# Mutating a minibinder against a RelE/ParE family toxin

The target is a type II toxin-antitoxin system RelE/ParE family toxin from Mammaliicoccus sciuri.

Target sequence: MRVYIEIVNKDLEKIRKSNSSTRNSVFGHISYLEGAGTEVRRPKADKVEKDIWELRPKKYRILYTYINNEAYLLVVFKKSGNKIPTKELELARKRLETLK

Starting binder sequence: NEEEEREVEELADEMYDNLDDDDESMDEFVDKLRKYRKKYGKKIFRRAAAETLEALRQVNIEDLSYFERVLEKFDAQQ

Backbone model:
């Protein structure tokens, strides 16, 4: 499945400069999404709400959506607890609206 | 059953997320596995460890190798 990363390019460029363990995990999960498409499974990924999904790499979470059998990364943020912060979900919803 | 599946998913998430802790030693991780085994029991523990191994195999070979060594050390102490 094609994965569009443009919305989060700045965040991913910062992660490219991080330690190898974190970088490899983040880009490994993006590659996993590319290969698995809609067949993603826990603990690597999960559905958060209607139209919003998450990838679960080391240190980070990546919110994304599926549109016309393609994936769009919406938000990248550092993991900070058990729940996704409300502001990150709101940002993901806003960015999703710009794609529809 | 549904409760067992939920506990397996929760424990696998905890094992997977624990690999984020850069300050944790291998022995500290083994101690956490011992607590997990007591709390959840042998069956749920084995299933969660298997799911974690499979997930790491698909996304992160370095963490896979590390988690395998943690499990080997845990098993040696049983």

Every structure and binding outcome described here is predicted by computation rather than measured.

## Trial 1

Problem: The starting binder is the first template, the design each mutation is made on. Its Tyr16 hydrogen-bonds to target His29 and rests against target Pro43. Is Tyr16Asn predicted to bind more tightly or more loosely?

Solution: Far more loosely, and the model cannot place the binder reliably. Asparagine is probably too small and polar to cover the target's proline as an aromatic ring does.

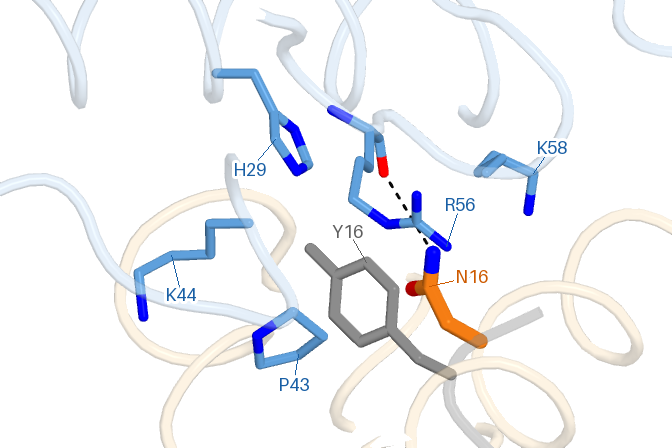
Tyr16Asn, with the old side chain in gray, the new in orange, and target residues including His29 and Pro43 in blue. Here and below, any dashes link polar atoms that lie close in one sampled model; the discussion ignores those that don't recur across predictions.

## Trial 2

Problem: Binder Asp17 forms salt bridges with target Arg56, Arg61 and Lys79. Is Asp17Phe predicted to be affinity-enhancing, affinity-reducing or affinity-neutral?

Solution: Affinity-neutral in the model, so the template stays. Phe17 lies against target Arg56, and that packing may offset the lost salt bridges.

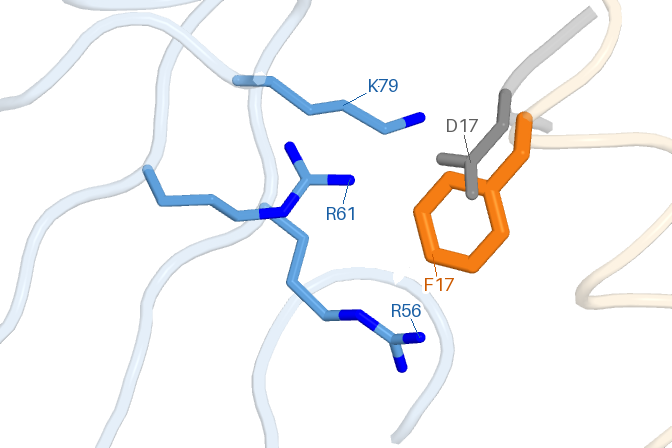
Asp17Phe beside target Arg56, Arg61 and Lys79.

## Trial 3

Problem: Binder Ala12 has no stable contact with the target. If we introduce Ala12Leu, should we expect improvement?

Solution: Yes, improvement is expected, and this variant becomes the template. Leu12 reaches target Pro43, probably burying more of its nonpolar ring. Binder Tyr16 gains packing against target Arg56, while the binder's loop at Asp20 and Asp22 trades salt bridges with target Lys79 and Lys59 for pairing with Lys58.

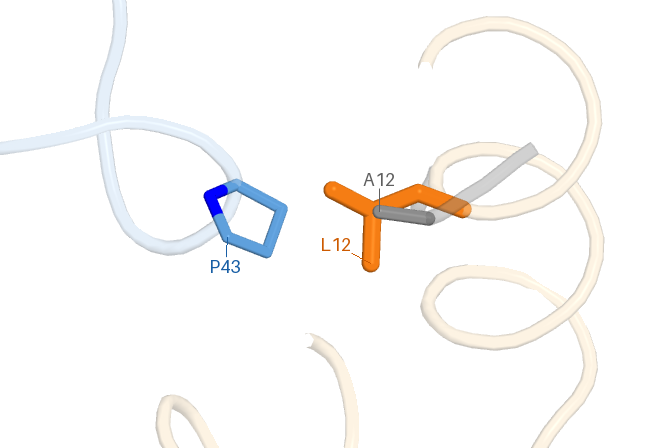
Ala12Leu beside target Pro43.

## Trial 4

Problem: Binder Tyr16 touches target His29, Pro43, Lys44 and Arg56. Binder Asp20 engages target Ser21 and Lys58, binder Ala55 meets target Pro43 and Lys44, and binder Asp23 has no regular partner. Is Tyr16Trp/Asp20Glu/Asp23Glu/Ala55Tyr a tighter or looser binder than the template?

Solution: Much looser, by prediction, with no dependable bound arrangement. Enlarging both residues beside target Pro43 may crowd that patch, but no single mutation can be blamed.

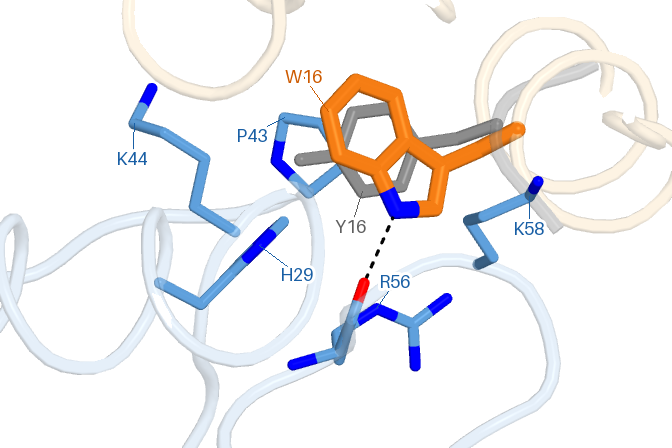
Tyr16Trp among target His29, Pro43, Lys44, Arg56 and Lys58.

## Trial 5

Problem: Binder Tyr16 hydrogen-bonds to target His29 and packs between it, Pro43, Lys44 and Arg56. How would you categorise the effect of Tyr16Trp alone on affinity?

Solution: Predicted to be affinity-reducing. Trp16 still touches target Pro43 and Lys44 but hydrogen-bonds to the Arg56 backbone in place of His29. Binder Asp17 and Asp20 lose their salt bridges to target Arg56 and Lys58, respectively, suggesting that the larger ring unsettles its neighbours in this template.

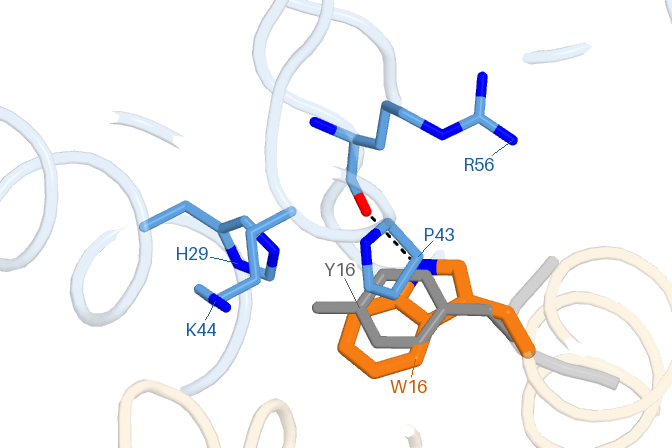
Tyr16Trp with target His29, Pro43, Lys44 and Arg56.

## Trial 6

Problem: Binder Glu9 only grazes target Arg42, and binder Tyr16 bonds to target His29. Target Lys58 is brushed by binder Leu19 and salt-bridged to binder Asp63. Should we expect Glu9Gln/Tyr16Trp/Leu19Lys/Asp63Glu to improve the binder?

Solution: Yes, a large improvement is expected, and this becomes the template. Gln9 hydrogen-bonds to target Arg42. Trp16 bonds to the backbones of target Pro43 and Arg56, packing against both and Lys44. Glu63 bonds to target Ser25 and lies along Lys58, while binder Lys19 makes no lasting contact. Since Tyr16Trp alone is unfavorable, its companions apparently accommodate or outweigh it.

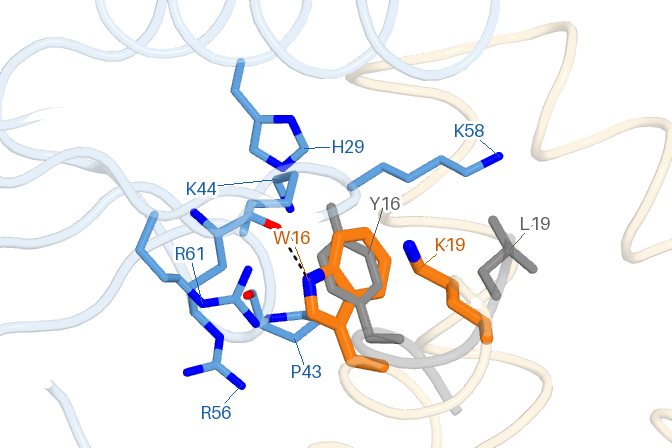
Tyr16Trp/Leu19Lys near target Pro43, Lys44, Arg56 and Lys58.

## Trial 7

Problem: Binder Asp13 pairs with target Arg42 and Arg56, and binder Asp20 with target Lys79. Binder Ala55 abuts target Pro43 and Lys44, and binder Glu63 bonds to target Ser25. Does Asp13Glu/Asp20Asn/Ala55Phe/Glu63Asp tighten or loosen predicted binding?

Solution: It loosens it greatly, leaving no trustworthy model of the complex. Bulk at binder position 55 and lost charge at 20 are plausible causes that this trial cannot separate.

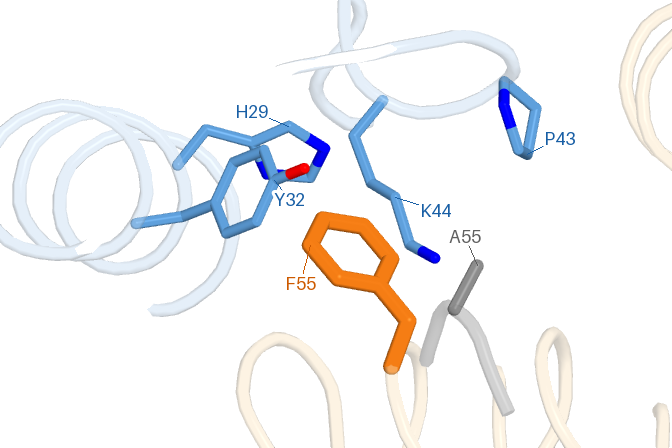
Ala55Phe with target His29, Tyr32, Pro43 and Lys44.

## Trial 8

Problem: Binder Asp75, in helix 4, has no consistent target partner. Does Asp75Glu enhance affinity, reduce it or leave it alone?

Solution: Predicted affinity is about the same, and the template is kept. Glu75 also finds no partner, as expected of a conservative swap away from the interface.

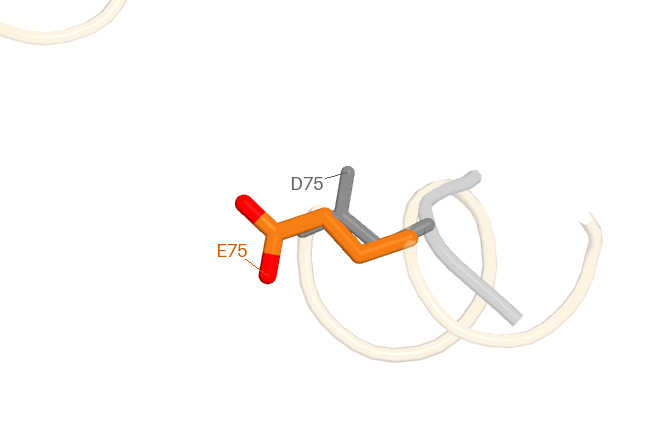
Asp75Glu, with no target residue near enough to draw.

## Trial 9

Problem: Binder Leu12, Asp20, Glu62 and Glu63 contact target Pro43, Lys79, Asn24 and Ser25, respectively. Should Leu12Phe/Asp20Leu/Glu62Tyr/Glu63Asp bring improvement?

Solution: No, expect a steep decline, with the binder's placement uncertain. Replacing acids with bulky uncharged groups may suit this basic, polar surface poorly, though the individual effects are unknown.

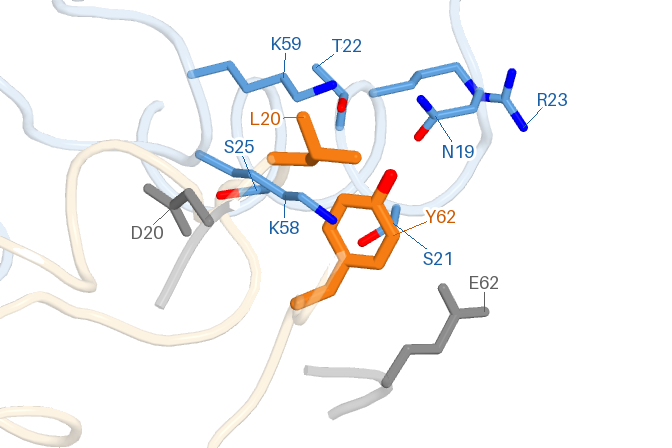
Asp20Leu/Glu62Tyr laid onto the template's pose, near target Ser21, Ser25, Lys58 and Lys59.

## Trial 10

Problem: Binder Asp17 pairs with target Arg56 and Arg61, and binder Asp22 with target Lys58 and Lys59. In binder helix 3, Ala55 and Val59 together cover target Gly28, His29, Tyr32, Pro43 and Lys44. Is Asp17Glu/Asp22Glu/Ala55Tyr/Val59Thr tighter or looser than the template?

Solution: Far looser in the prediction, which finds no convincing complex. The charges are preserved, so side-chain size or polarity is the likelier problem.

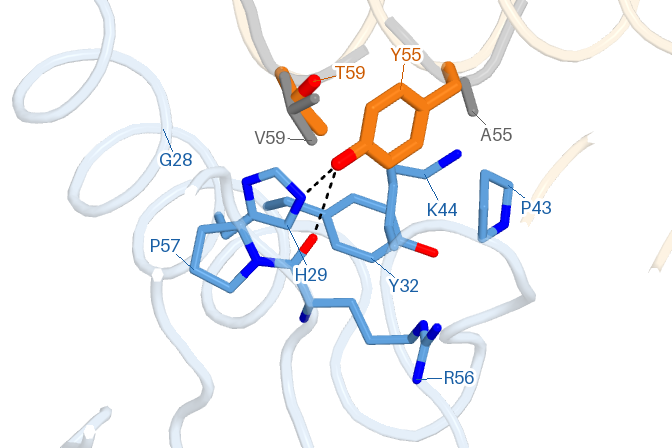
Ala55Tyr/Val59Thr facing target Gly28, His29, Tyr32, Pro43 and Lys44.

## Trial 11

Problem: Binder Lys19, at the end of helix 1, holds no steady contact with the target. Categorise the reversion Lys19Leu: affinity-enhancing, affinity-reducing or affinity-neutral.

Solution: Strongly affinity-reducing, as modelled. Leu19 merely brushes target Lys58, so its own contacts do not explain this. Elsewhere, binder Gln9, Asp13 and Trp16 lose their respective bonds to target Arg42, Arg56 and the Pro43 backbone. Lys19 may therefore help indirectly, by influencing how helix 1 sits.

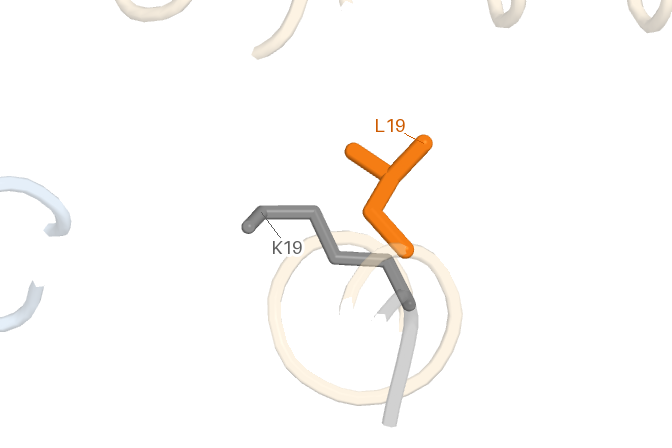
Lys19Leu, with no target residue close enough to show.

## Trial 12

Problem: Binder Leu12 touches target Pro43, and binder Asp22 pairs with target Lys58 and Lys59. Binder Gln58 hydrogen-bonds to target Lys44, and binder Val59 nestles among target Gly28, His29, Tyr32 and Lys44. Would Leu12Met/Asp22Tyr/Gln58Asn/Val59Leu improve the binder?

Solution: No, a large decline is expected. Met12 keeps target Pro43, but binder Tyr22 and Asn58 disengage, and Leu59 loses target Tyr32. Lost charge, shorter reach and altered shape could each contribute.

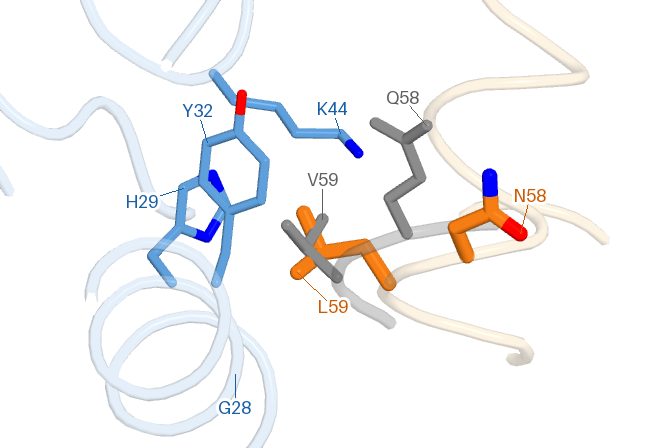
Gln58Asn/Val59Leu with target Gly28, His29, Tyr32 and Lys44.

## Trial 13

Problem: Binder Ala55 sits against target Pro43 and Lys44. Does Ala55Tyr alone give a tighter or a looser binder?

Solution: A much looser one is predicted. Tyr55 touches the same residues, but binder Gln9 loses its bond to target Arg42, and target Arg56 loses its salt bridge with binder Asp13 and its packing with binder Trp16. The ring probably acts as a wedge that displaces helix 1. This fits trials 4, 7 and 10, which also put an aromatic residue here.

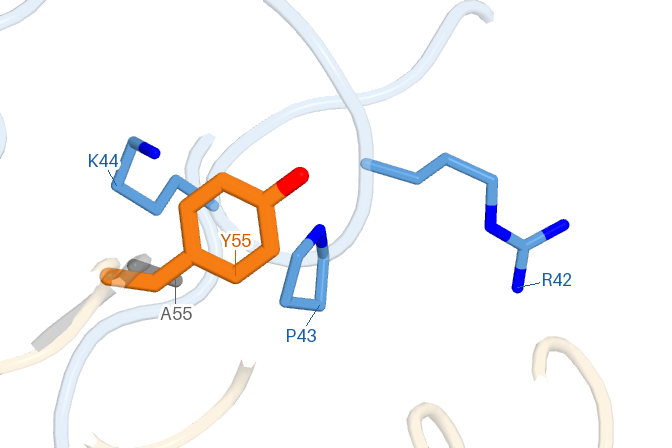
Ala55Tyr beside target Arg42, Pro43 and Lys44.

## Trial 14

Problem: Binder Gln9 hydrogen-bonds to target Arg42. Which affinity category fits the reversion Gln9Glu?

Solution: Affinity-neutral by prediction, so the template keeps Gln9. Glu9 forms a salt bridge with the same arginine, and either interaction seems to serve.

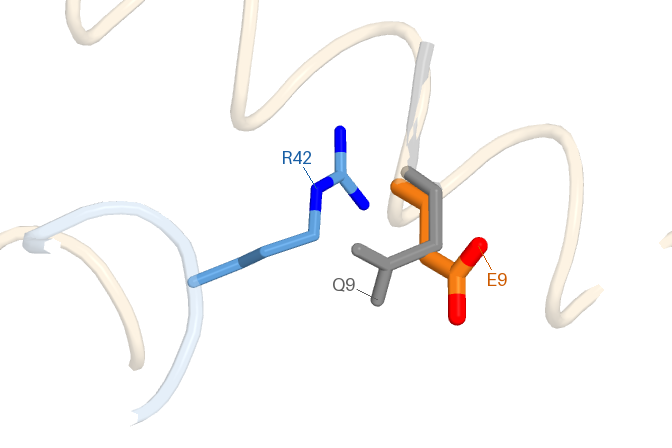
Gln9Glu beside target Arg42.

## Trial 15

Problem: Binder Asp22, in a loop, forms salt bridges with target Lys58 and Lys59. If we introduce Asp22Glu, should the binder improve?

Solution: No, expect a decline. Glu22 keeps those bridges and adds a hydrogen bond to target Asn19, so the contacts do not account for the result. The longer, more flexible side chain may cost more to hold in place.

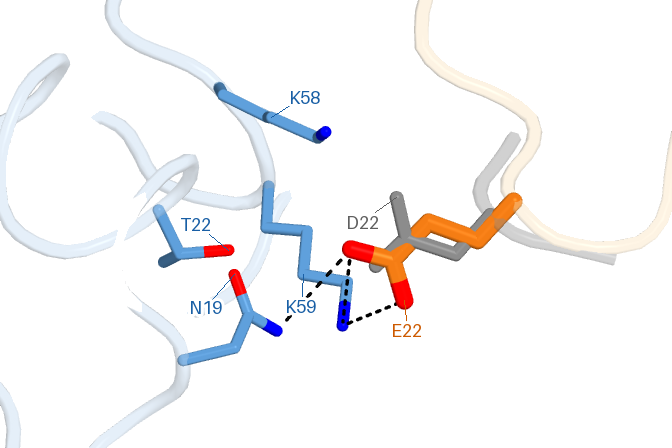
Asp22Glu with target Asn19, Thr22, Lys58 and Lys59.

## Trial 16

Problem: Binder Asp17 pairs with target Arg56 and Arg61, and binder Asp20 with target Lys79. Binder Gln58 and Glu62 hydrogen-bond to target Lys44 and Asn24, respectively. Relative to the template, is Asp17Gly/Asp20Asn/Gln58Met/Glu62Asp tighter or looser?

Solution: Predicted binding is far looser, with no well-defined docking. The set removes negative charge facing a basic surface, and glycine may also destabilise helix 1.

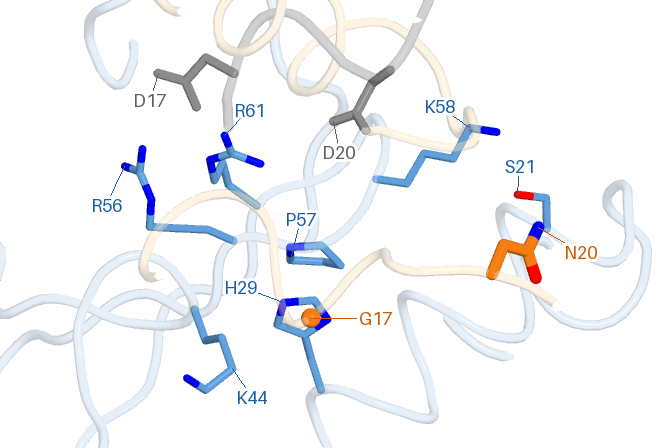
Asp17Gly/Asp20Asn superimposed on the template's pose, near target Arg56, Lys58 and Arg61.

## Trial 17

Problem: Binder Asp13 pairs with target Arg42 and Arg56, and binder Asp20 with target Lys79. Binder Asn60 contacts target Ser21, Asn24 and Ser25, the last shared with binder Glu63. Categorise the effect of Asp13Ser/Asp20Lys/Asn60Leu/Glu63Asp on affinity.

Solution: Sharply affinity-reducing in the model, which settles on no reliable binding mode. Removing and reversing negative charge probably weakens attraction to the target, although the other mutations may matter too.

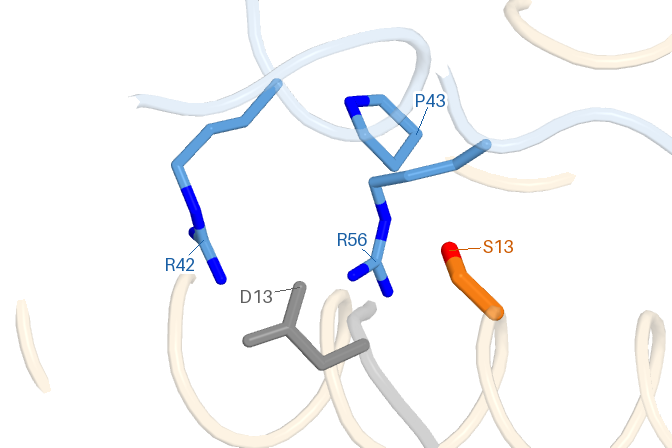
Asp13Ser overlaid on the template's pose, with target Arg42, Pro43 and Arg56.

## Trial 18

Problem: Binder Asp22 pairs with target Lys58 and Lys59 and also rests on the latter. Should we expect improvement from Asp22Pro?

Solution: No, a decline is expected. Pro22 makes no sustained contact with the target. Proline cannot form the salt bridges and may also constrain the loop.

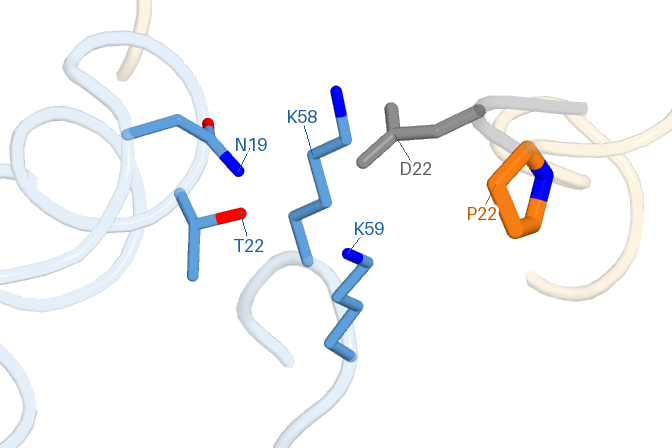
Asp22Pro near target Asn19, Thr22, Lys58 and Lys59.

## What the target wants from a binder

The best design comes from trial 6. It carries Glu9Gln/Ala12Leu/Tyr16Trp/Leu19Lys/Asp63Glu and is predicted to bind far better than the start, with a confidently modelled interface.

Final binder sequence: NEEEEREVQELLDEMWDNKDDDDESMDEFVDKLRKYRKKYGKKIFRRAAAETLEALRQVNIEELSYFERVLEKFDAQQ

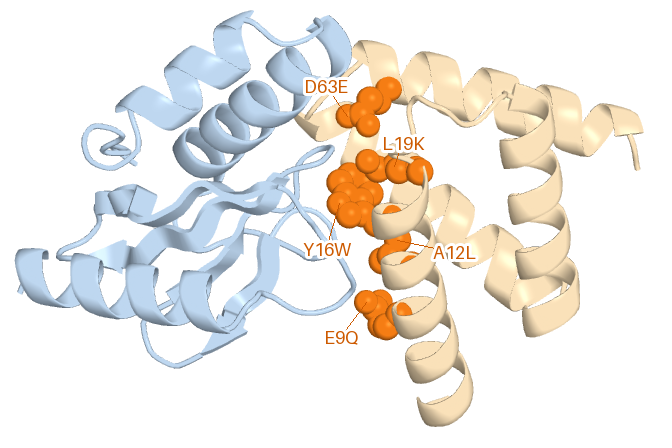
The final complex, with the target in pale blue, the binder in pale orange and side chains that differ from the start as orange spheres.

The predictions favor snug packing around target Pro43 and Lys44, supplied by leucine at binder position 12, an aromatic ring at 16 and a small alanine at 55. Tryptophan at 16 fares well only alongside other changes. Among these, binder Lys19 matters greatly despite lacking a steady contact, while position 9 accepts glutamine or glutamate.

Around this patch, the favored design sets binder Asp13, Asp17, Asp20 and Asp22 against target Arg42, Arg56, Lys58, Lys59, Arg61 and Lys79. Binder position 22 prefers aspartate to glutamate or proline, whereas 17 tolerates phenylalanine in the starting design. Binder Val59 adds nonpolar packing near target His29 and Tyr32, and binder Gln58, Asn60, Glu62 and Glu63 add hydrogen bonds. These last residues, like Asp13 and Asp20, change only in combinations, so their individual importance is uncertain.

The predictions argue against aromatic bulk at binder position 55, a small polar residue at 16, leucine at 19 alongside Trp16, and sets of mutations that strip acids from the interface.